The target is an HNH domain-containing protein, or possibly one domain of it.

Target sequence: MGKGIVTDYPEICFICGRPSEAEHHLVFGTAGRELSEKDGLKVPVCNNCHNMGEILMRIHGNPMAERMSKIIGQLAWEKEYALQKADEFARIIDADREEGEVKQIIHKGGRETFRKRYGCSYL

Starting binder: MISKKDLKDLFEEYGEFLLNVYAKRSEEIFSEEEVKRRFKALKSIIKGFYELLEDYLEGDEELEEKFEKIMEKIEEKEEEILERIR

Backbone model:
């Protein structure tokens, strides 16, 4: 199971700082959960902050917390996408490619790609 | 689609939410090292959110002000808790 891309502190509950007991996947639904795991769109949580404690302190029971975590997840994903594309273009520049192909790769936005991959956008 | 204003308001609300939870859960902690560790993680998380949002909003001054205010509140709360432990 790989690390998430949202926080550098995988052993600490994202919400309260207690030891982590589970991972909360940021995009809901069966397909969204699978893609979130593959892409690292997940945060460490303790059981109380996940689903067992006070509803306003839980990520699932607090609409503001859920919305913000999904927005941050998408932004982190878009940053990873941009970094990957920059690295790919550095390698491709030494290749003999058509200008139109390079421009199309450059114009493919991380935001559009996220929407196509996940079927939704929080931005 | 979220507006830029709503996003900045959400960032402010989320930062205060996290601080409140971290502070409440730290009331039971008697180790200075553990309190400092948790608050370091909190500051890192909020800073990470700010940096992602700043890139998205392309240098928004209001977002920067909200970030500075929440970081000050976090440091003040941490100091308050450490004083109570000592």
């Amino acid at each position: 199971m790989g690390k998430g891309i949202v926080t550098d502190y995988p052993e600490i509950c994202f919400i309260c700082g207690r030891p982590s007991e589970a991972e909360h996947h940021l995009v809901f639904g069966t397909a969204g959960r699978e893609l979130s795991e593959k892409d690292g769109l997940k945060v460490p949580v303790c059981n109380n902050c996940h689903n067992m404690g006070e509803i306003l302190m839980r990520i699932h029971g607090n609409p503001m917390a859920e919305r913000m975590s999904k927005i941050i997840g998408q932004l982190a994903w878009e940053k990873e996408y941009a970094l990957q594309k920059a690295d790919e273009f550095a390698r491709i520049i030494d290749a003999d490619r058509e200008e139109g192909e390079v421009k199309q790769i450059i114009h493919k936005g991380g935001r559009e790609t996220f929407r196509k991959r996940y079927g939704c956008s929080y931005l | 689609m979220i507006s830029k204003k709503d996003l900045k308001d959400l960032f402010e609300e989320y930062g205060e939410f996290l601080l409140n939870v971290y502070a409440k859960r730290s009331e039971e902690i008697f180790s200075e090292e553990e309190v400092k560790r948790r608050f370091k993680a909190l500051k890192s998380i909020i800073k990470g959110f700010y940096e992602l949002l700043e890139d998205y909003l392309e240098g928004d001054e209001e977002l920067e002000e909200k970030f500075e205010k929440i970081m000050e509140k976090i440091e003040e709360k941490e100091e308050e808790i450490l004083e109570r432990i000592r």

Every structure and binding outcome here is computed, with outcomes judged from predicted interfaces rather than measured.

## Round 1: L52->V

We begin with L52->V in the binder's second helix, and predicted binding is weaker. Leucine rests against target L75 and A76; valine keeps L75 but trades A76 for I72. The shorter side chain probably fills this nonpolar patch less well. The starting design remains the parent, our best so far.

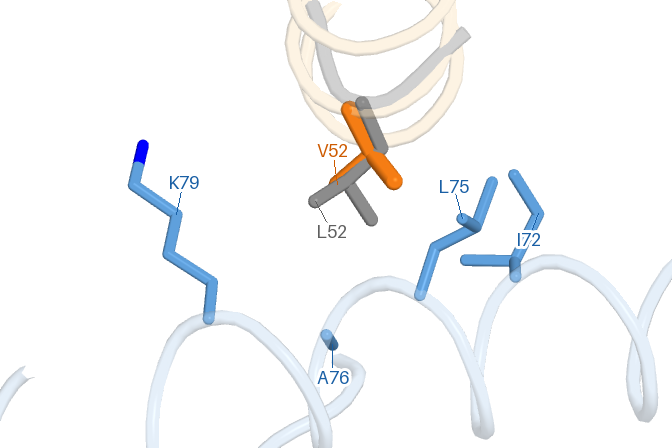
Binder L52->V near target I72, L75, A76 and K79, with the old side chain gray, the new one orange and target residues blue. Throughout, dashed lines are the polar contacts of just the one model drawn; the text goes by what most predictions agree on, which may be fewer bonds.

## Round 2: M1->W, K24->W, I45->T

Together, M1->W, K24->W and I45->T leave predicted binding about the same. Binder W1 makes a backbone hydrogen bond to target R67, while W24 gives up target M57 and T45 leaves target F14. Gains and losses may cancel, and we keep the parent.

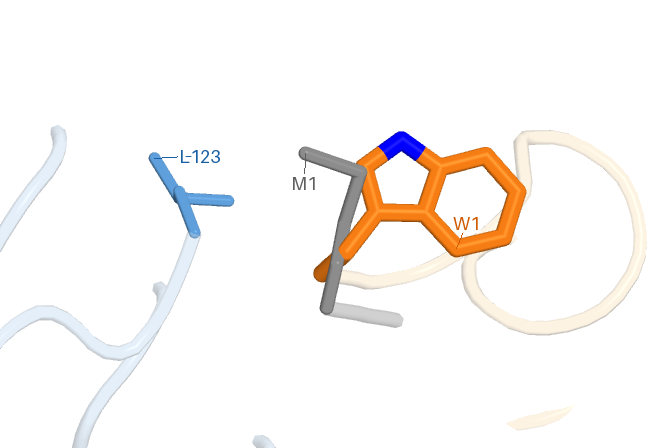
Binder M1->W beside target L123.

## Round 3: I2->L, R37->S, L52->I, L53->P

The combination I2->L, R37->S, L52->I and L53->P is predicted to weaken binding. Binder I52 retains target L75 and A76, and L2 moves from target R67 to I71. However, S37 loses target I12, and P53 loses target M68 and I72. Proline disrupts helices, making it a suspect, though nothing isolates it. The parent stays.

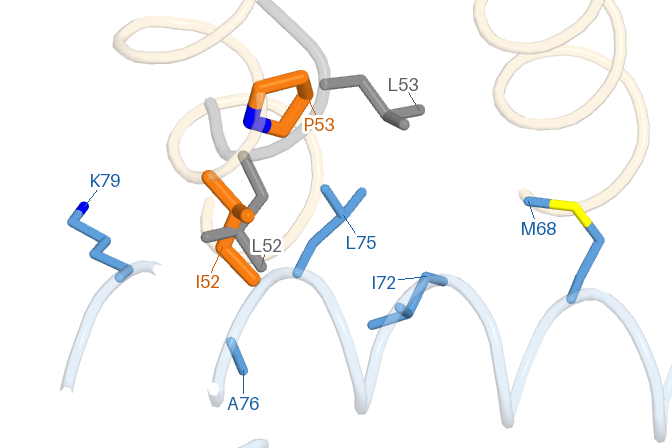
Binder L52->I and L53->P near target M68, I72, L75 and A76.

## Round 4: L10->E

In the first helix, L10->E is predicted to be harmless. Leucine lies against target M64 and R67; glutamate keeps M64, reaches M68 and forms a salt bridge with R67. That pairing may only repay the cost of putting a charge beside methionines. We leave the parent unchanged.

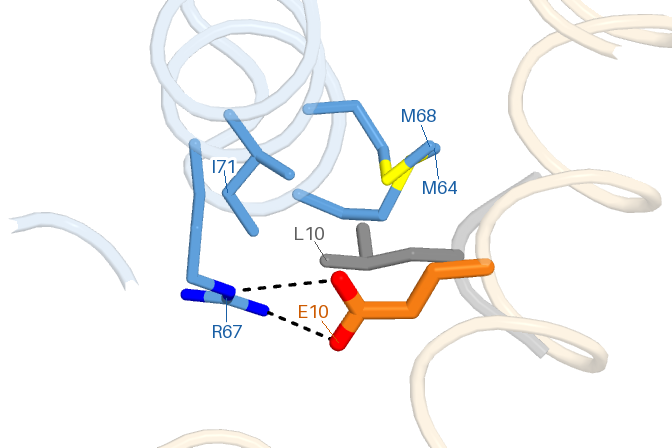
Binder L10->E among target M64, R67, M68 and I71.

## Round 5: L7->Q, L18->G, Y22->W

With L7->Q, L18->G and Y22->W, the design is predicted to bind more weakly. Binder W22 still covers the target's I15–G17 loop, its hydrogen bond moving from the backbone of C13 to that of I15. But Q7 loses target I71, and G18 loses target I15. Removing these leucines plausibly costs hydrophobic packing, and glycine may loosen the helix. We discard the set.

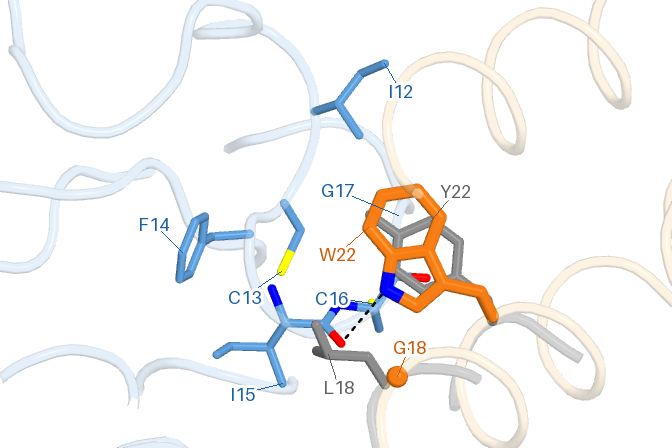
Binder Y22->W and L18->G along target I12 to G17.

## Round 6: Y14->N, V21->L, F49->H

Predicted binding hardly moves with Y14->N, V21->L and F49->H. Binder N14 keeps target M64 and M68, L21 keeps target C16 and M57, and H49 keeps target I72. Much of the footprint survives, which may explain why the polar replacements are tolerated. The parent stands.

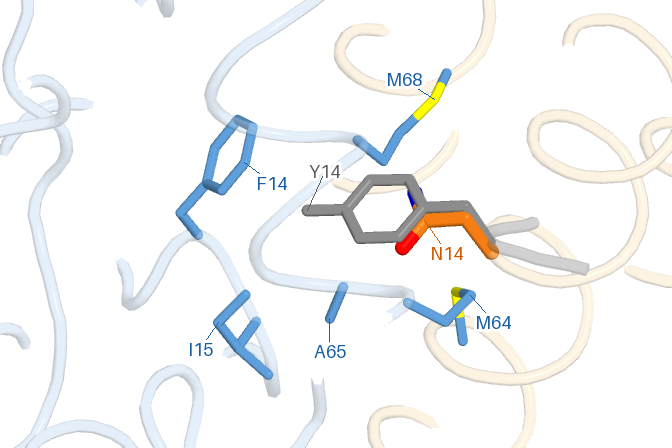
Binder Y14->N near target M64, A65 and M68.

## Round 7: K24->I

The loop mutation K24->I is predicted to strengthen binding. Both side chains touch target M57, and nonpolar isoleucine may suit methionine better than lysine does. Elsewhere, binder F17 gains target R58 while binder L53 loses target M68 and I72, so the contacts offer no simple explanation. This design becomes the parent.

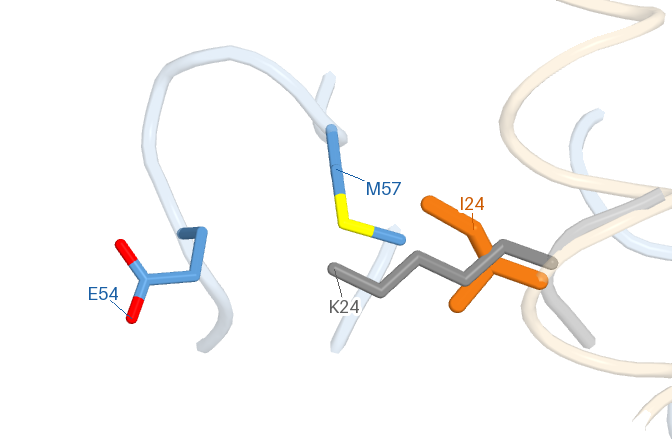
Binder K24->I near target E54 and M57.

## Round 8: M1->I, F11->V, F49->R, L52->F

Next come M1->I, F11->V, F49->R and L52->F, and predicted binding is weaker. Binder R49 adds a hydrogen bond to the backbone of target F14 but brings charge into nonpolar surroundings. Binder F52 keeps target L75 and K79 while losing I72 and A76. Either could be costly; I1 and V11 only graze the target. None is carried forward.

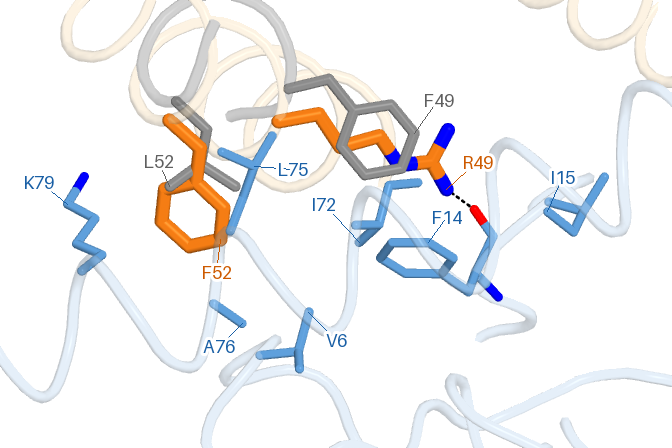
Binder L52->F and F49->R near target F14, I72, L75, A76 and K79.

## Round 9: F17->M, V21->N, G48->Y

The trio F17->M, V21->N and G48->Y is predicted to be helpful. Binder M17 preserves phenylalanine's contacts with target I15, M57, M64 and A65. Binder N21 keeps valine's neighbors and adds a hydrogen bond to the backbone of target M57. Binder Y48 reaches target V6, where glycine had no lasting contact. We cannot divide the credit, and all three enter the new parent.

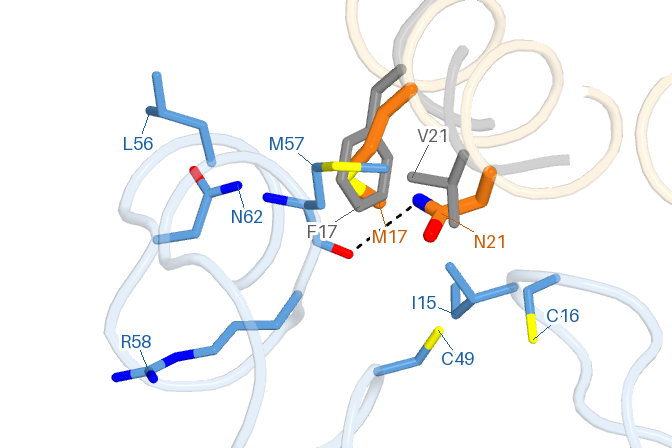
Binder F17->M and V21->N around target I15, C16, M57 and R58.

## Round 10: Y14->F

On its own, Y14->F makes no clear difference to predicted binding. Like tyrosine, phenylalanine sits against target M64, A65 and M68, and it also meets target F14. The hydroxyl appears dispensable. The parent keeps its tyrosine.

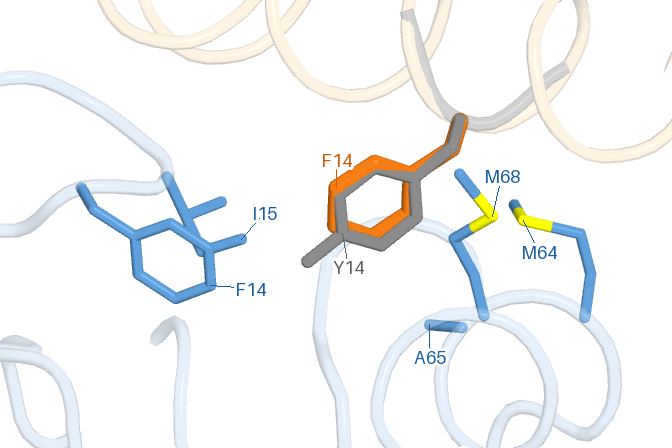
Binder Y14->F among target F14, I15, M64, A65 and M68.

## Round 11: E13->M, R25->Y, R37->I, L53->W

Making E13->M, R25->Y, R37->I and L53->W is predicted to be harmful. Binder Y25 shifts from target C16 toward P19, I37 meets target Y9 and I12, and W53 spreads over target M68, I71, I72 and L75. Meanwhile, binder M13 scarcely reaches target M64, and binder L10 and F11 lose their contacts with that helix. Added bulk may displace the binder's first helix. We return to the parent.

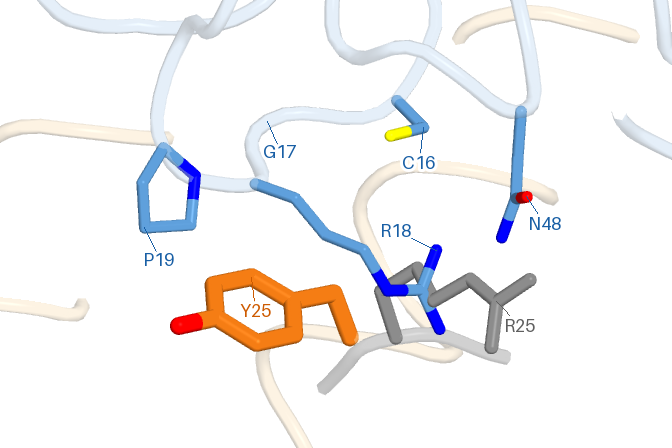
Binder R25->Y near target C16, G17, R18 and P19.

## Round 12: L10->E, M17->V, N21->W, A41->K

After L10->E, M17->V, N21->W and A41->K, predicted binding is far weaker. The binder cannot be placed reliably, so we have no new contacts to read. Binder E10 was tolerated earlier, which casts suspicion on shortening M17, enlarging N21 beside target M57, or adding lysine beside target Y9. The parent is retained.

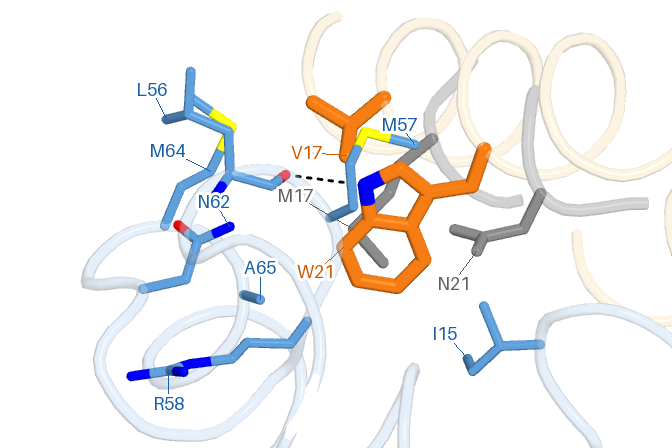
Binder N21->W and M17->V, with target I15, M57, M64 and A65.

## Round 13: N21->F, R38->H, I45->R

The set N21->F, R38->H and I45->R is predicted to weaken binding greatly. Binder F21 keeps asparagine's neighbors but loses the hydrogen bond to target M57. Binder H38 still touches target G17, and R45 hydrogen-bonds to the target backbone at D8, Y9, I12 and C13. Crowding at position 21 or burying charge at 45 could outweigh those bonds. We drop these mutations.

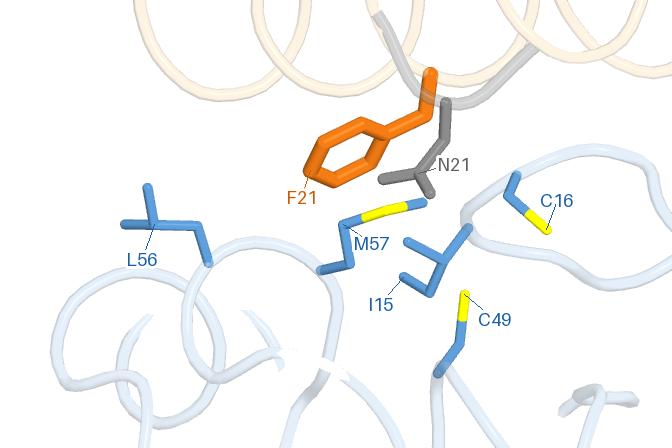
Binder N21->F near target I15, C16, C49 and M57.

## Round 14: Y22->M

Y22->M is predicted to be harmless. Tyrosine covers target I15 to G17 and hydrogen-bonds to the backbone of target C13 and F14, whereas methionine merely brushes I15 and C16. Those tyrosine contacts seem to contribute little net benefit. The parent is unchanged.

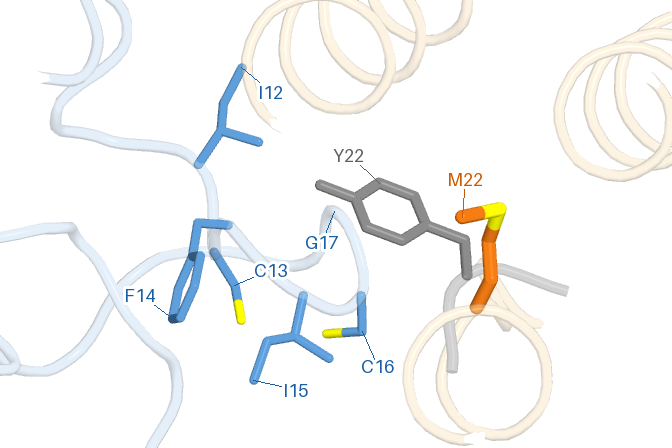
Binder Y22->M beside target I12 to G17.

## Round 15: L10->M, E13->R, F49->W

A design carrying L10->M, E13->R and F49->W is predicted to bind more weakly. Binder M10 adds target M68 as binder F11 loses it, while R13 keeps target M64 and W49 keeps target F14 and I72. Such similar contacts do not explain the decline. We stay with the parent.

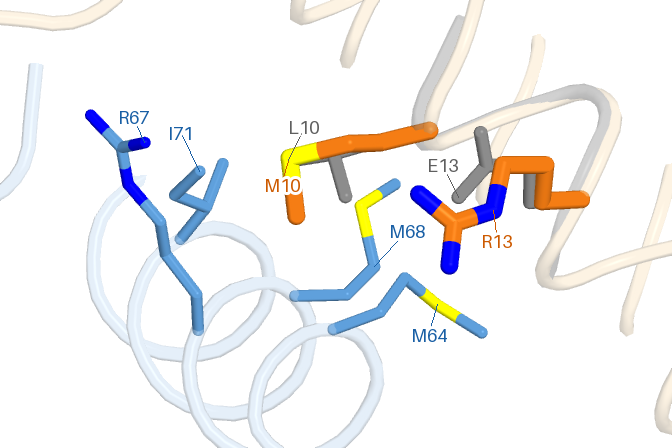
Binder L10->M and E13->R near target M64, R67, M68 and I71.

## Round 16: L7->I, I24->L, R38->S

With L7->I, I24->L and R38->S, predicted binding holds about steady. Binder I7 loses target I71, S38 loses target G17, and L24 skims target M57 as isoleucine does in this parent. A new salt bridge between binder E28 and target R18 may help compensate. The parent remains.

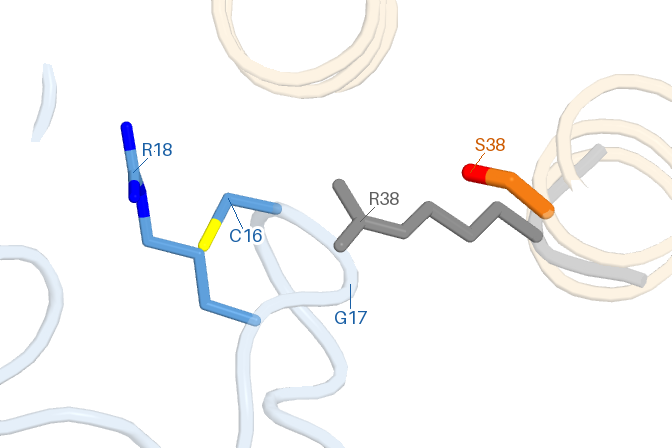
Binder R38->S near target C16, G17 and R18.

## Round 17: E13->Q, Y14->F, Y22->S, F49->I

Combining E13->Q, Y14->F, Y22->S and F49->I is predicted to strengthen binding. Binder Q13 keeps target M64, S22 largely withdraws from the target loop, and I49 keeps target I72 but releases target F14. Binder F14 loses target A65 and gains target F14, I15 and I72. Since Y14->F alone was neutral, smaller residues at 22 and 49 may let the ring settle deeper, though this is untested. All four are kept.

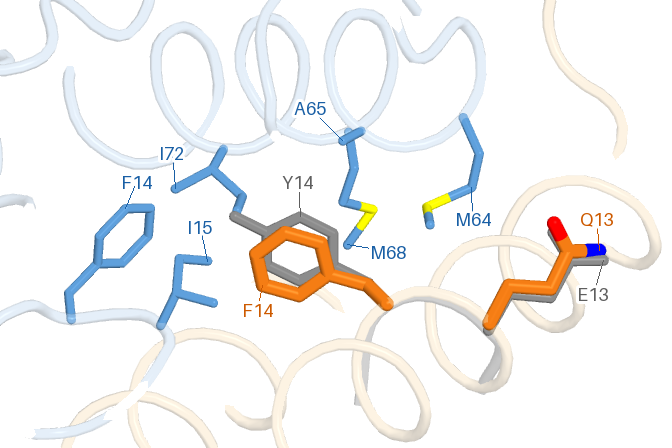
Binder Y14->F and E13->Q near target F14, I15, M64, M68 and I72.

## What the predictions favor

The round 17 design is the best overall, with a confidently modelled interface and far stronger predicted binding than the start. It carries E13->Q, Y14->F, F17->M, V21->N, Y22->S, K24->I, G48->Y and F49->I.

Final binder: MISKKDLKDLFEQFGEMLLNNSAIRSEEIFSEEEVKRRFKALKSIIKYIYELLEDYLEGDEELEEKFEKIMEKIEEKEEEILERIR

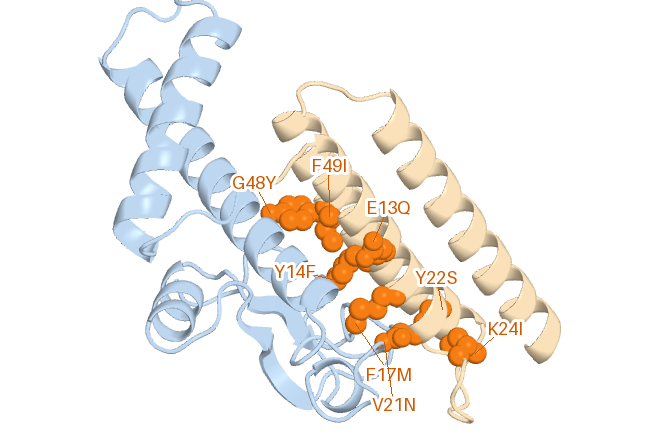
The final complex, with the target pale blue, the binder pale orange and side chains that differ from the start as orange spheres.

The predictions favor nonpolar coverage of the target's F14–C16 loop, M57 and the helical face from M64 to A76. On the binder's first helix, L7, L10 and F11 line that face, while F14, M17 and L18 gather around target I15. On its second helix, I45 meets target F14, and Y48, I49, L52, L53 and Y56 extend the hydrophobic cover. Leucine is preferred to valine at 52, and isoleucine to lysine at 24.

Polar groups appear to fit where they find partners, as binder N21 does with the backbone of target M57 and binder R37 with target E11. Binder position 10 also accepts glutamate, and 22 need not be aromatic.

The predictions caution against large aromatics at binder position 21, arginine at 45 or 49, and proline or glycine at helical contact sites, although each was tried only alongside other mutations. They favor side chains that fit together on this surface over those that simply add bulk or hydrogen bonds.